An arginine on one helix of the target, an SCP2 domain-containing protein from bacteria, offered a positive charge beside a largely nonpolar patch of methionines and alanines. A 91-residue minibinder met this site with two helices. All structures and effects described here were predicted by computation and assessed at the binding interface, not measured.

Target sequence: MTTRIESPADTPPEVYQYWHKRWCEILSEEHREGILEAGLPGLSFTERVPDAPDGKGYFSYAFDAEGRLDFMEGEGRAVAEYASYEFGFRLLSDPNLDGAKHMEDGSFRIVSEPEHWARLMSLMPILRETCHRTIEEAEKKFDLELPKYW

Starting binder sequence: MKKKKLFNRKVKLFGLLVYLARNQRNPSSGGPDLIPVFMNKMMYGEADYEEMLKYLKDKKENEMKDASKEDLELIDEAIEIAEEIIEIEKE

Folding the sequences together gives this model.
Amino acid sequence: MTTRIESPADTPPEVYQYWHKRWCEILSEEHREGILEAGLPGLSFTERVPDAPDGKGYFSYAFDAEGRLDFMEGEGRAVAEYASYEFGFRLLSDPNLDGAKHMEDGSFRIVSEPEHWARLMSLMPILRETCHRTIEEAEKKFDLELPKYW
Amino acid sequence: MKKKKLFNRKVKLFGLLVYLARNQRNPSSGGPDLIPVFMNKMMYGEADYEEMLKYLKDKKENEMKDASKEDLELIDEAIEIAEEIIEIEKE
Repeated sequence: MTTRIESPADTPPEVYQYWHKRWCEILSEEHREGILEAGLPGLSFTERVPDAPDGKGYFSYAFDAEGRLDFMEGEGRAVAEYASYEFGFRLLSDPNLDGAKHMEDGSFRIVSEPEHWARLMSLMPILRETCHRTIEEAEKKFDLELPKYW
Repeated sequence: MKKKKLFNRKVKLFGLLVYLARNQRNPSSGGPDLIPVFMNKMMYGEADYEEMLKYLKDKKENEMKDASKEDLELIDEAIEIAEEIIEIEKE
């Protein structure tokens, strides 16, 4: 019987680390040209999420000079705040989510470097499809069911 | 080329809208604030820049008479960039 995770925030930390890492790897290997065209090399990001599965309350990632994406320690320059990890996950993965309402009510807030966020979000279709793919890979690798909003 | 210039102008406009949304609107002003709606549409490539331009001009004329110099500069630049985007997209 396959274990079912009901909330994204309840994802086991090792599964969370796996799918986030795979997401970065696939983007770096398969979507480098889009990353370069968006002007993302050298930029760094932090998403503040109070209920992150690893208990840290945030996660950060950066594009190196070659456009390779990976997690980083500490805070990046471009910071955004989300009301919850579930909301951040839904914003990334759910094509039917009304993002404008959540920006209006403060569930999602760009804290710094809004132009950097605009560059990243220009790749949203790629970011989303890669998320869907890595969630499915994580489900197979760990023999569990993760929440899906697609 | 024109595609890169257009992309960079849209990036700049989005940044200005974020700052305008922070500095300007709160629920006490009465009418709905459409800046978050335009920001969201920009994120998904669905923004109507003609509609946005009309909104920004109306906001400046009717809601910002007593705004700070900084806020007036932000909205003036946003208007200018929206006009540039519209012009580039006509080509």

Each trial was built on and compared with the best binder so far, called the working design, and its mutations were carried forward only if predicted binding improved.

The first trial put serine in place of Met43, which lay on the binder's second helix against target Met103 and Met121. Predicted binding was reduced. The serine only grazed target Met121, Ser122 and Met124, probably leaving this nonpolar patch poorly covered in the starting design.

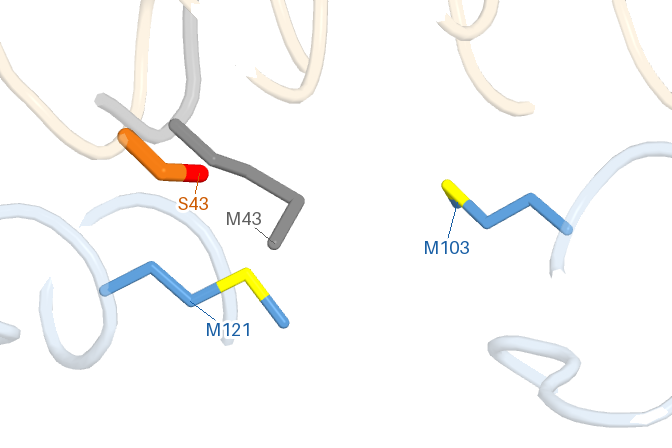
Serine in place of Met43 near target Met103 and Met121, with the old side chain in gray, the new one in orange and target residues in blue. These views use one predicted model apiece and draw its polar contacts as dashes; the text counts only contacts that most of the models share.

The second trial altered the first helix, with tyrosine in place of Phe7 and valine in place of Arg22. Phe7 had rested against target Ala38, Arg119 and Ser122, while Arg22 hydrogen-bonded to the backbone of target Val111. The variant was much less likely to bind, by the model. It could not be placed reliably on the target, so the responsible mutation was unclear.

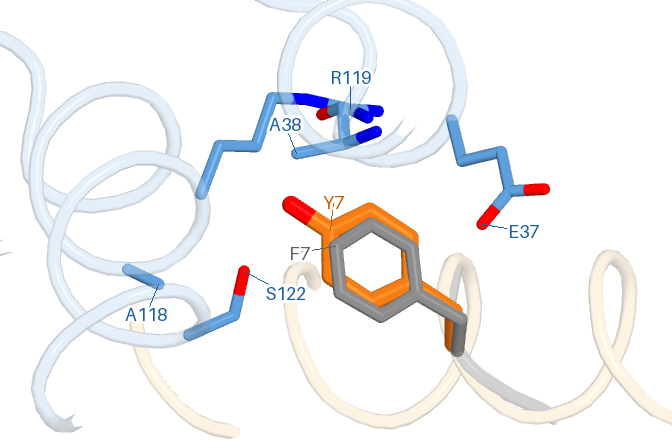
Tyrosine in place of Phe7, overlaid on the earlier design's pose, near target Ala38, Arg119 and Ser122.

Trial 3 combined arginine in place of Lys12, tyrosine in place of Phe14, leucine in place of Tyr19 and glutamine in place of Asn40. On the target, Lys12 had formed a salt bridge with Glu115, Phe14 had touched Ile110 and Ala118, Tyr19 had met Pro114, and Asn40 had covered Gly99, Ala100 and Met103. The predicted effect was strongly negative. No dependable complex emerged from which to separate the mutations.

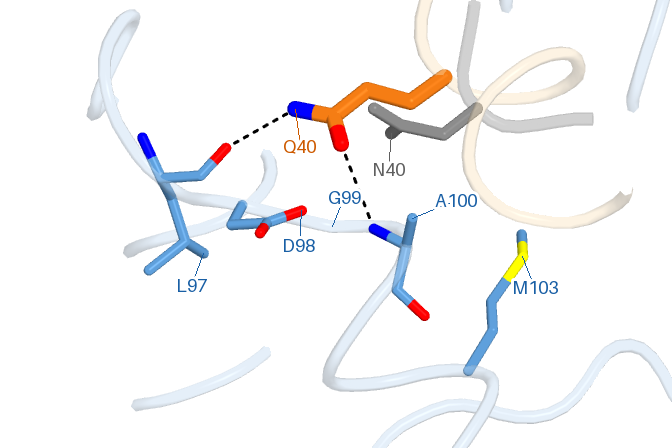
Glutamine in place of Asn40 near target Gly99, Ala100 and Met103.

In trial 4, threonine in place of Phe7 removed the ring that lay against target Ala38, Arg119 and Ser122. The model rated this binder less likely to bind. Thr7 made no lasting contact, presumably because it was too short to reach. Elsewhere, binder Val18 lost target Ile110, and binder Met43 gained target Leu91.

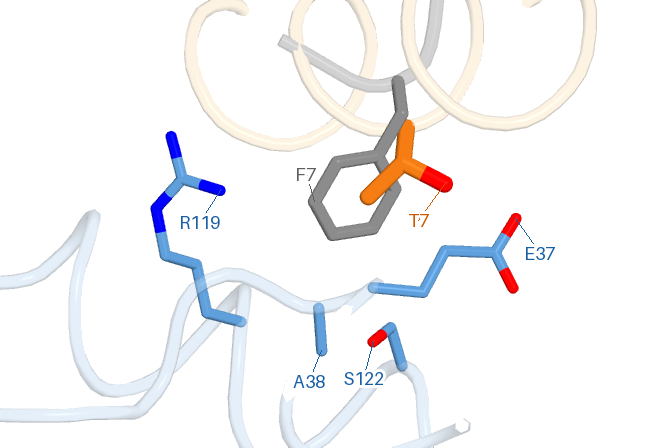
Threonine in place of Phe7 near target Ala38, Arg119 and Ser122.

Trial 5 paired tyrosine in place of Phe7, the neighbor of target Ala38, Arg119 and Ser122, with leucine in place of Arg22, the partner of the target's Val111 backbone. Predicted binding was greatly reduced. Tyr7 kept the old contacts and added hydrogen bonds to Ser122 and the Ala38 backbone, whereas Leu22 merely brushed target Ile110. Leucine's side chain cannot hydrogen-bond, which may have mattered, but the tyrosine could also have been at fault.

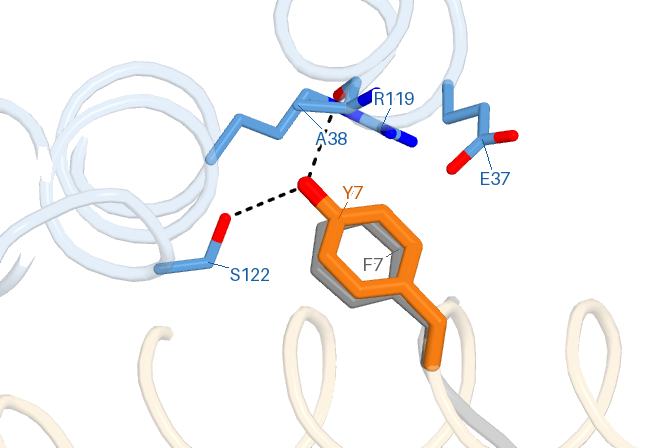
Tyrosine in place of Phe7 beside target Ala38, Arg119 and Ser122.

Trial 6 introduced tryptophan in place of Phe7, leucine in place of Phe14, valine in place of Gly15 and lysine in place of Tyr44. The phenylalanines had engaged the target around Ala38 and Ile110, respectively. Gly15 had lightly touched target Pro114 and Glu115, as Tyr44 had target Leu91, Met124 and Arg128. The model found binding far less likely. The binder's position became uncertain, leaving no contacts to interpret.

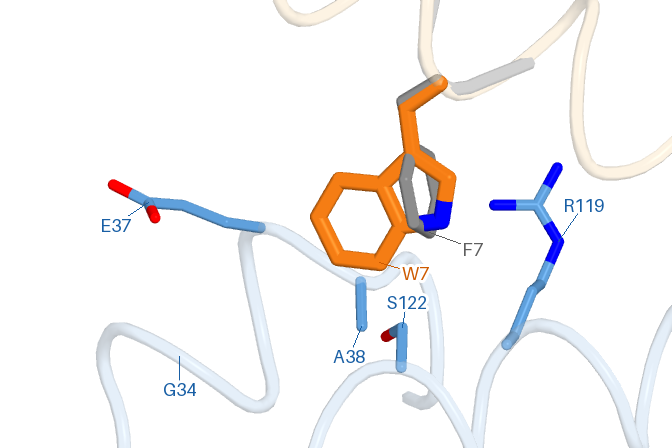
Tryptophan in place of Phe7, overlaid on the earlier design's pose, near target Glu37, Ala38, Arg119 and Ser122.

Trial 7 tested serine in place of Asn8, which hydrogen-bonded to target Arg119, and valine in place of Met39, which leaned on target Met103. Predicted binding was essentially unchanged, and the working design stayed as it was. Neither new residue held a contact, but binder Phe14 gained target Pro114 and binder Met43 gained target Phe108. The lost interactions may have been minor, or offset by these gains.

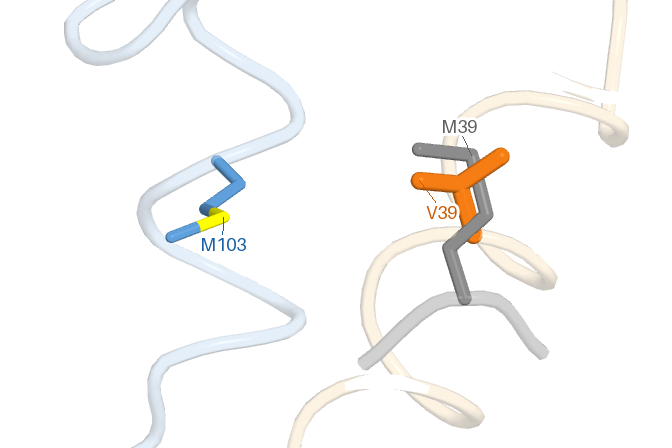
Valine in place of Met39 near target Met103.

In trial 8, isoleucine in place of Val18 enlarged a side chain seated against target Ile110 and Pro114. The predicted effect was large and negative. Ile18 kept both partners, but binder Phe7 and Asn8 lost target Arg119, and binder Val11 lost target Ala118. The extra carbon probably shifted the first helix in a closely fitted interface.

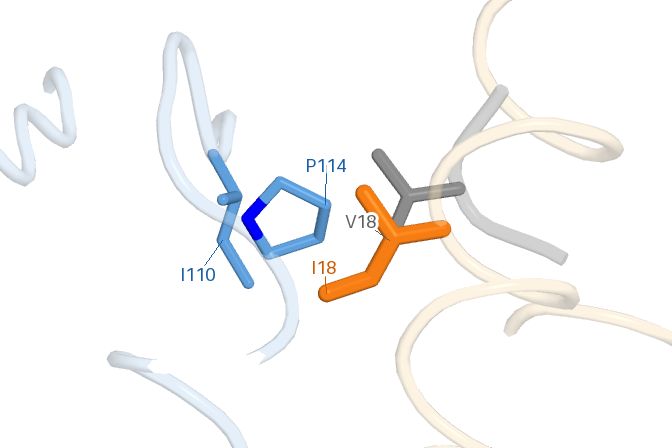
Isoleucine in place of Val18 beside target Ile110 and Pro114.

Trial 9 used methionine in place of Phe7 and histidine in place of Tyr44. The former residue had spanned target Ala38, Arg119 and Ser122, and the latter had skimmed target Leu91, Met124 and Arg128. By the model, the result was less likely to bind. Met7 retained only Ala38, and His44 sat loosely by target Pro95, Leu97 and Arg128. Losing the broad ring at position 7 was a plausible cause, though it was not isolated here.

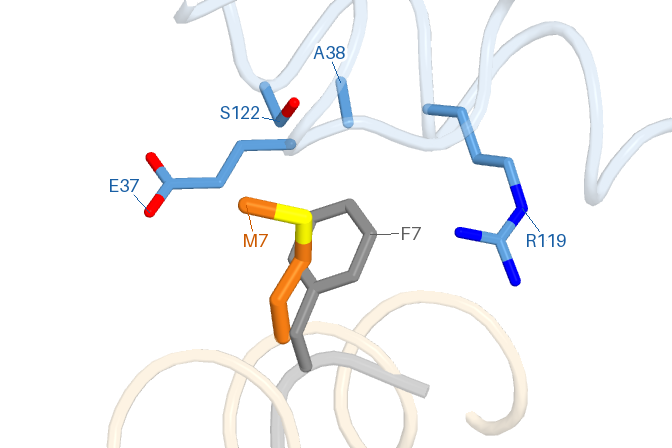
Methionine in place of Phe7 near target Ala38, Arg119 and Ser122.

Trial 10 made one mutation, tyrosine in place of Phe14, whose ring contacted target Ile110 and Ala118. Predicted binding fell sharply. Tyr14 kept those contacts and also reached target Met121, so lost packing did not explain the result. Burying a hydroxyl among nonpolar side chains without a hydrogen-bond partner may have been costly.

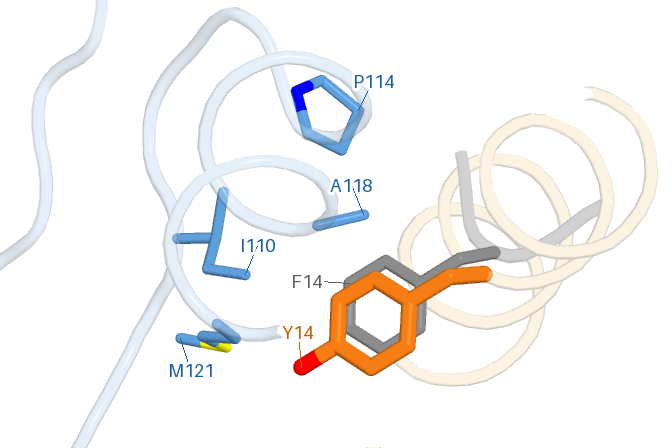
Tyrosine in place of Phe14 among target Ile110, Pro114, Ala118 and Met121.

Trial 11 placed histidine in place of Asn40, over target Gly99, Ala100 and Met103. The predicted effect was about neutral, and the mutation was not kept. His40 preserved these contacts and hydrogen-bonded to the Gly99 backbone. That bond may have done little more than replace one with water.

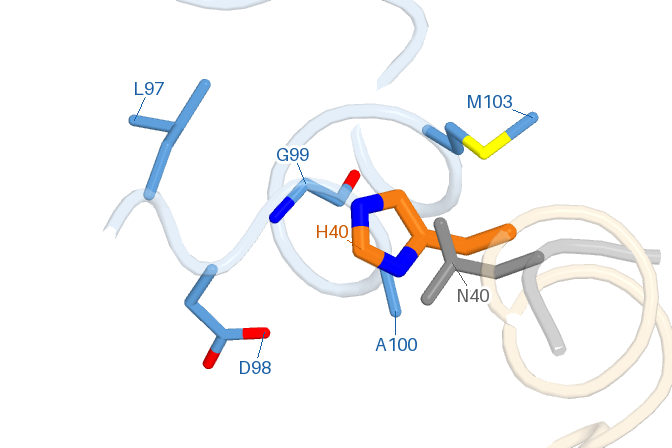
Histidine in place of Asn40 beside target Gly99, Ala100 and Met103.

Trial 12 brought together methionine in place of Phe7, isoleucine in place of Val11, leucine in place of Arg22 and tryptophan in place of Tyr44. On the target, Phe7 had met Ala38, Arg119 and Ser122, and Val11 had nestled against Glu115, Ala118 and Arg119. Arg22 had bonded to the target's Val111 backbone, and Tyr44 had lain loosely near its Met124. Binding became much less likely, by the model. With no trustworthy arrangement of the chains, the loss could not be assigned to one mutation.

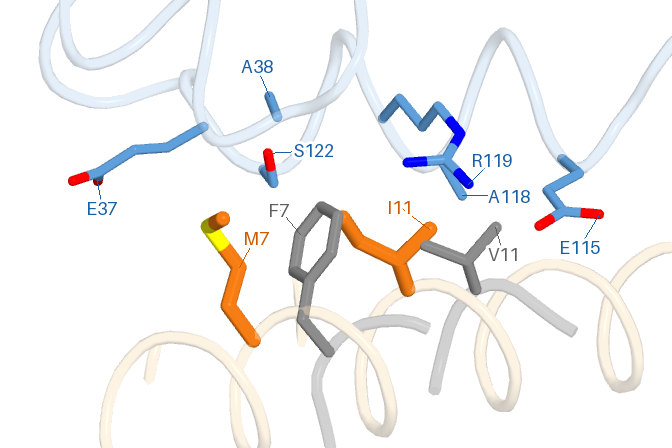
Isoleucine in place of Val11 and methionine in place of Phe7 near target Ala38, Glu115, Ala118, Arg119 and Ser122.

Trial 13 comprised methionine in place of Phe7, glutamate in place of both Val11 and Lys12, and leucine in place of Asn40. Phe7 and Val11 had flanked target Arg119, Lys12 had paired with target Glu115, and Asn40 had faced target Gly99, Ala100 and Met103. The predicted effect was severely negative. No reliable complex was obtained, although repulsion between the new glutamates and Glu115 could have contributed.

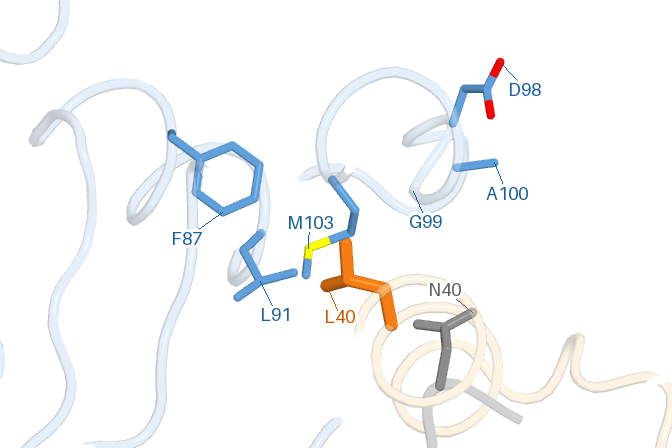
Leucine in place of Asn40 near target Leu91, Gly99, Ala100 and Met103.

In trial 14, alanine in place of Val11 trimmed a side chain lying against target Glu115, Ala118 and Arg119. Predicted binding was much reduced. Ala11 touched only Glu115, and binder Phe7 lost Arg119, although binder Lys3 gained a salt bridge with target Glu37. Valine's branches apparently filled a space that alanine could not.

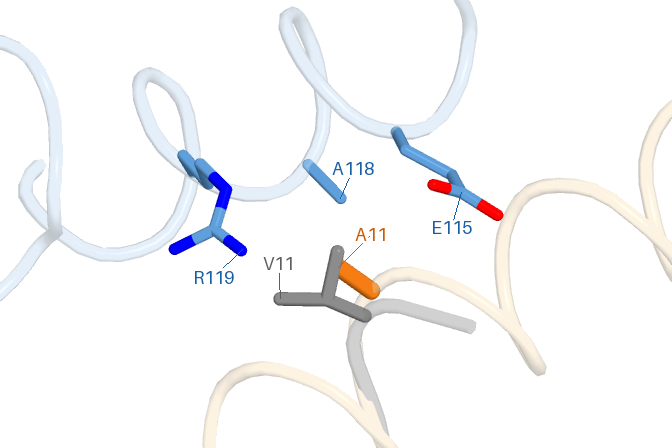
Alanine in place of Val11 near target Glu115, Ala118 and Arg119.

Trial 15 had leucine in place of Phe7 and glutamate in place of Met43. These had contacted target Ala38, Arg119 and Ser122, and target Met103 and Met121, respectively. This binder was far less likely to bind, by the model. Its placement was unresolved, so the loss of the ring and the charge aimed at a nonpolar patch both remained possible causes.

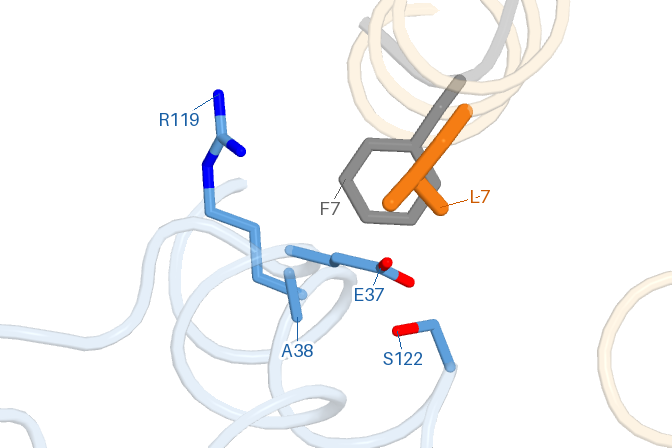
Leucine in place of Phe7 near target Ala38, Arg119 and Ser122.

Trial 16 examined glutamate in place of Asn8, the hydrogen-bond partner of target Arg119. Predicted binding was improved, and the variant became the working design. Glu8 formed a salt bridge with Arg119. A complementary charge probably offered the arginine more than a neutral amide had, consistent with the small apparent cost of losing the amide in trial 7.

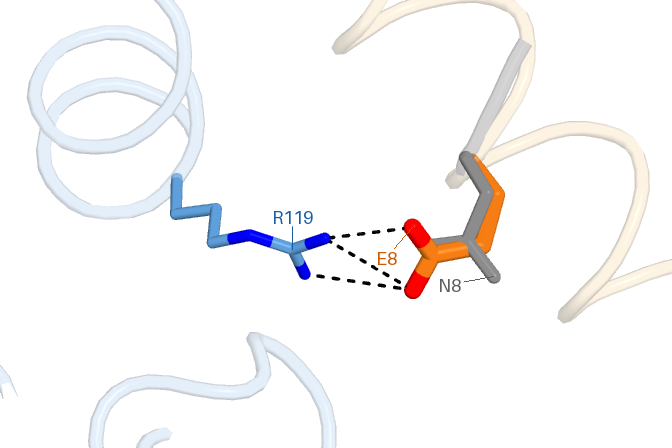
Glutamate in place of Asn8 beside target Arg119.

Trial 17 added alanine in place of Gly15, histidine in place of Ala21, serine in place of Val37 and phenylalanine in place of Asn40. Gly15 had grazed target Pro114 and Glu115, Ala21 had no stable partner, Val37 had touched target Ala100, and Asn40 had touched target Gly99 and Ala100. The predicted effect was positive, and all four were carried forward. Ala15 settled against Pro114 and Glu115, and Phe40 reached target Leu91, Gly99 and Met103. His21 held no contact, Ser37 only skimmed Ala100, and binder Met43 lost Met103. Fuller nonpolar packing at positions 15 and 40 may have helped, but no mutation was isolated.

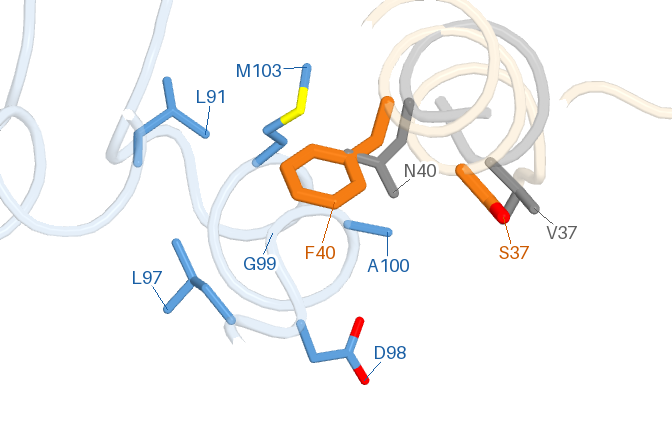
Phenylalanine in place of Asn40 and serine in place of Val37 near target Leu91, Gly99, Ala100 and Met103.

Trial 18 set asparagine in place of Arg22, which bonded to the target's Val111 backbone, and serine in place of Met43, which now rested on target Met121. The model judged this variant more likely to bind, and both mutations were kept. Asn22 hydrogen-bonded to the backbone of target Ile110, and Ser43 stayed against Met121. Binder Phe14 and Phe40 also reached Met121, and binder His21 bonded to the target's Met103 backbone, while binder Phe7 lost target Arg119. Ser43 had been unfavorable in trial 1, so Phe40 may now have covered the patch in methionine's stead, or Asn22 may have outweighed a continuing cost.

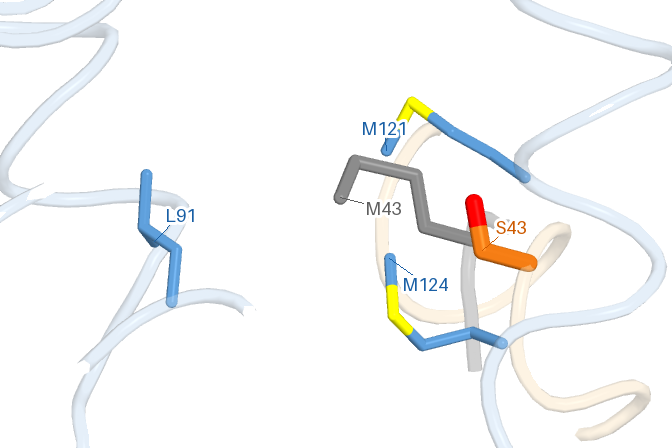
Serine in place of Met43 near target Leu91, Met121 and Met124.

This variant was the best overall, with a confidently modelled interface and predicted binding far better than at the start. It carried Glu8, Ala15, His21, Asn22, Ser37, Phe40 and Ser43.

Final binder sequence: MKKKKLFERKVKLFALLVYLHNNQRNPSSGGPDLIPSFMFKMSYGEADYEEMLKYLKDKKENEMKDASKEDLELIDEAIEIAEEIIEIEKE

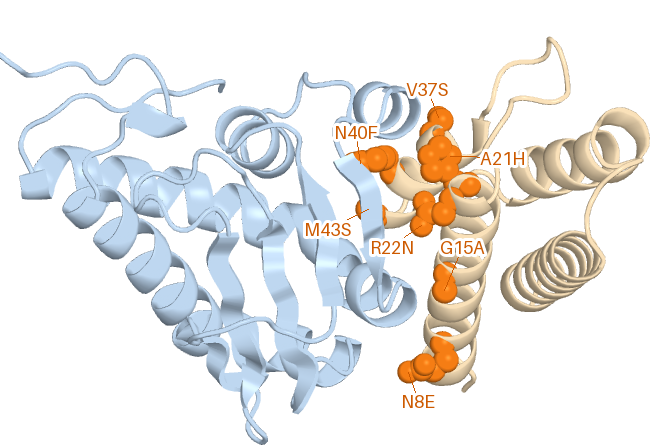
The final complex, with the target in pale blue, the binder in pale orange and side chains that differ from the start as orange spheres.

The predictions favored a closely fitted nonpolar face on the binder's first helix. It needed phenylalanine at position 7 against target Ala38 and Ser122, valine at 11 against target Ala118, phenylalanine at 14 against target Ile110 and Met121, and valine at 18 against target Ile110 and Pro114. Beside this face, glutamate at binder position 8 was favored opposite target Arg119, and Lys12 remained paired with target Glu115.

With less certainty, because the mutations arrived together, the predictions also favored alanine at binder position 15 and polar side chains at 21 and 22 that could bond to the target backbone. On the second helix, they favored phenylalanine at 40, lying among target Leu91, Met103, Phe108 and Met121. Serine at 43 appeared in an improved design only alongside that ring and Asn22. The changes to avoid, by the model, were replacing Phe7, shrinking Val11, adding a hydroxyl to Phe14 and enlarging Val18.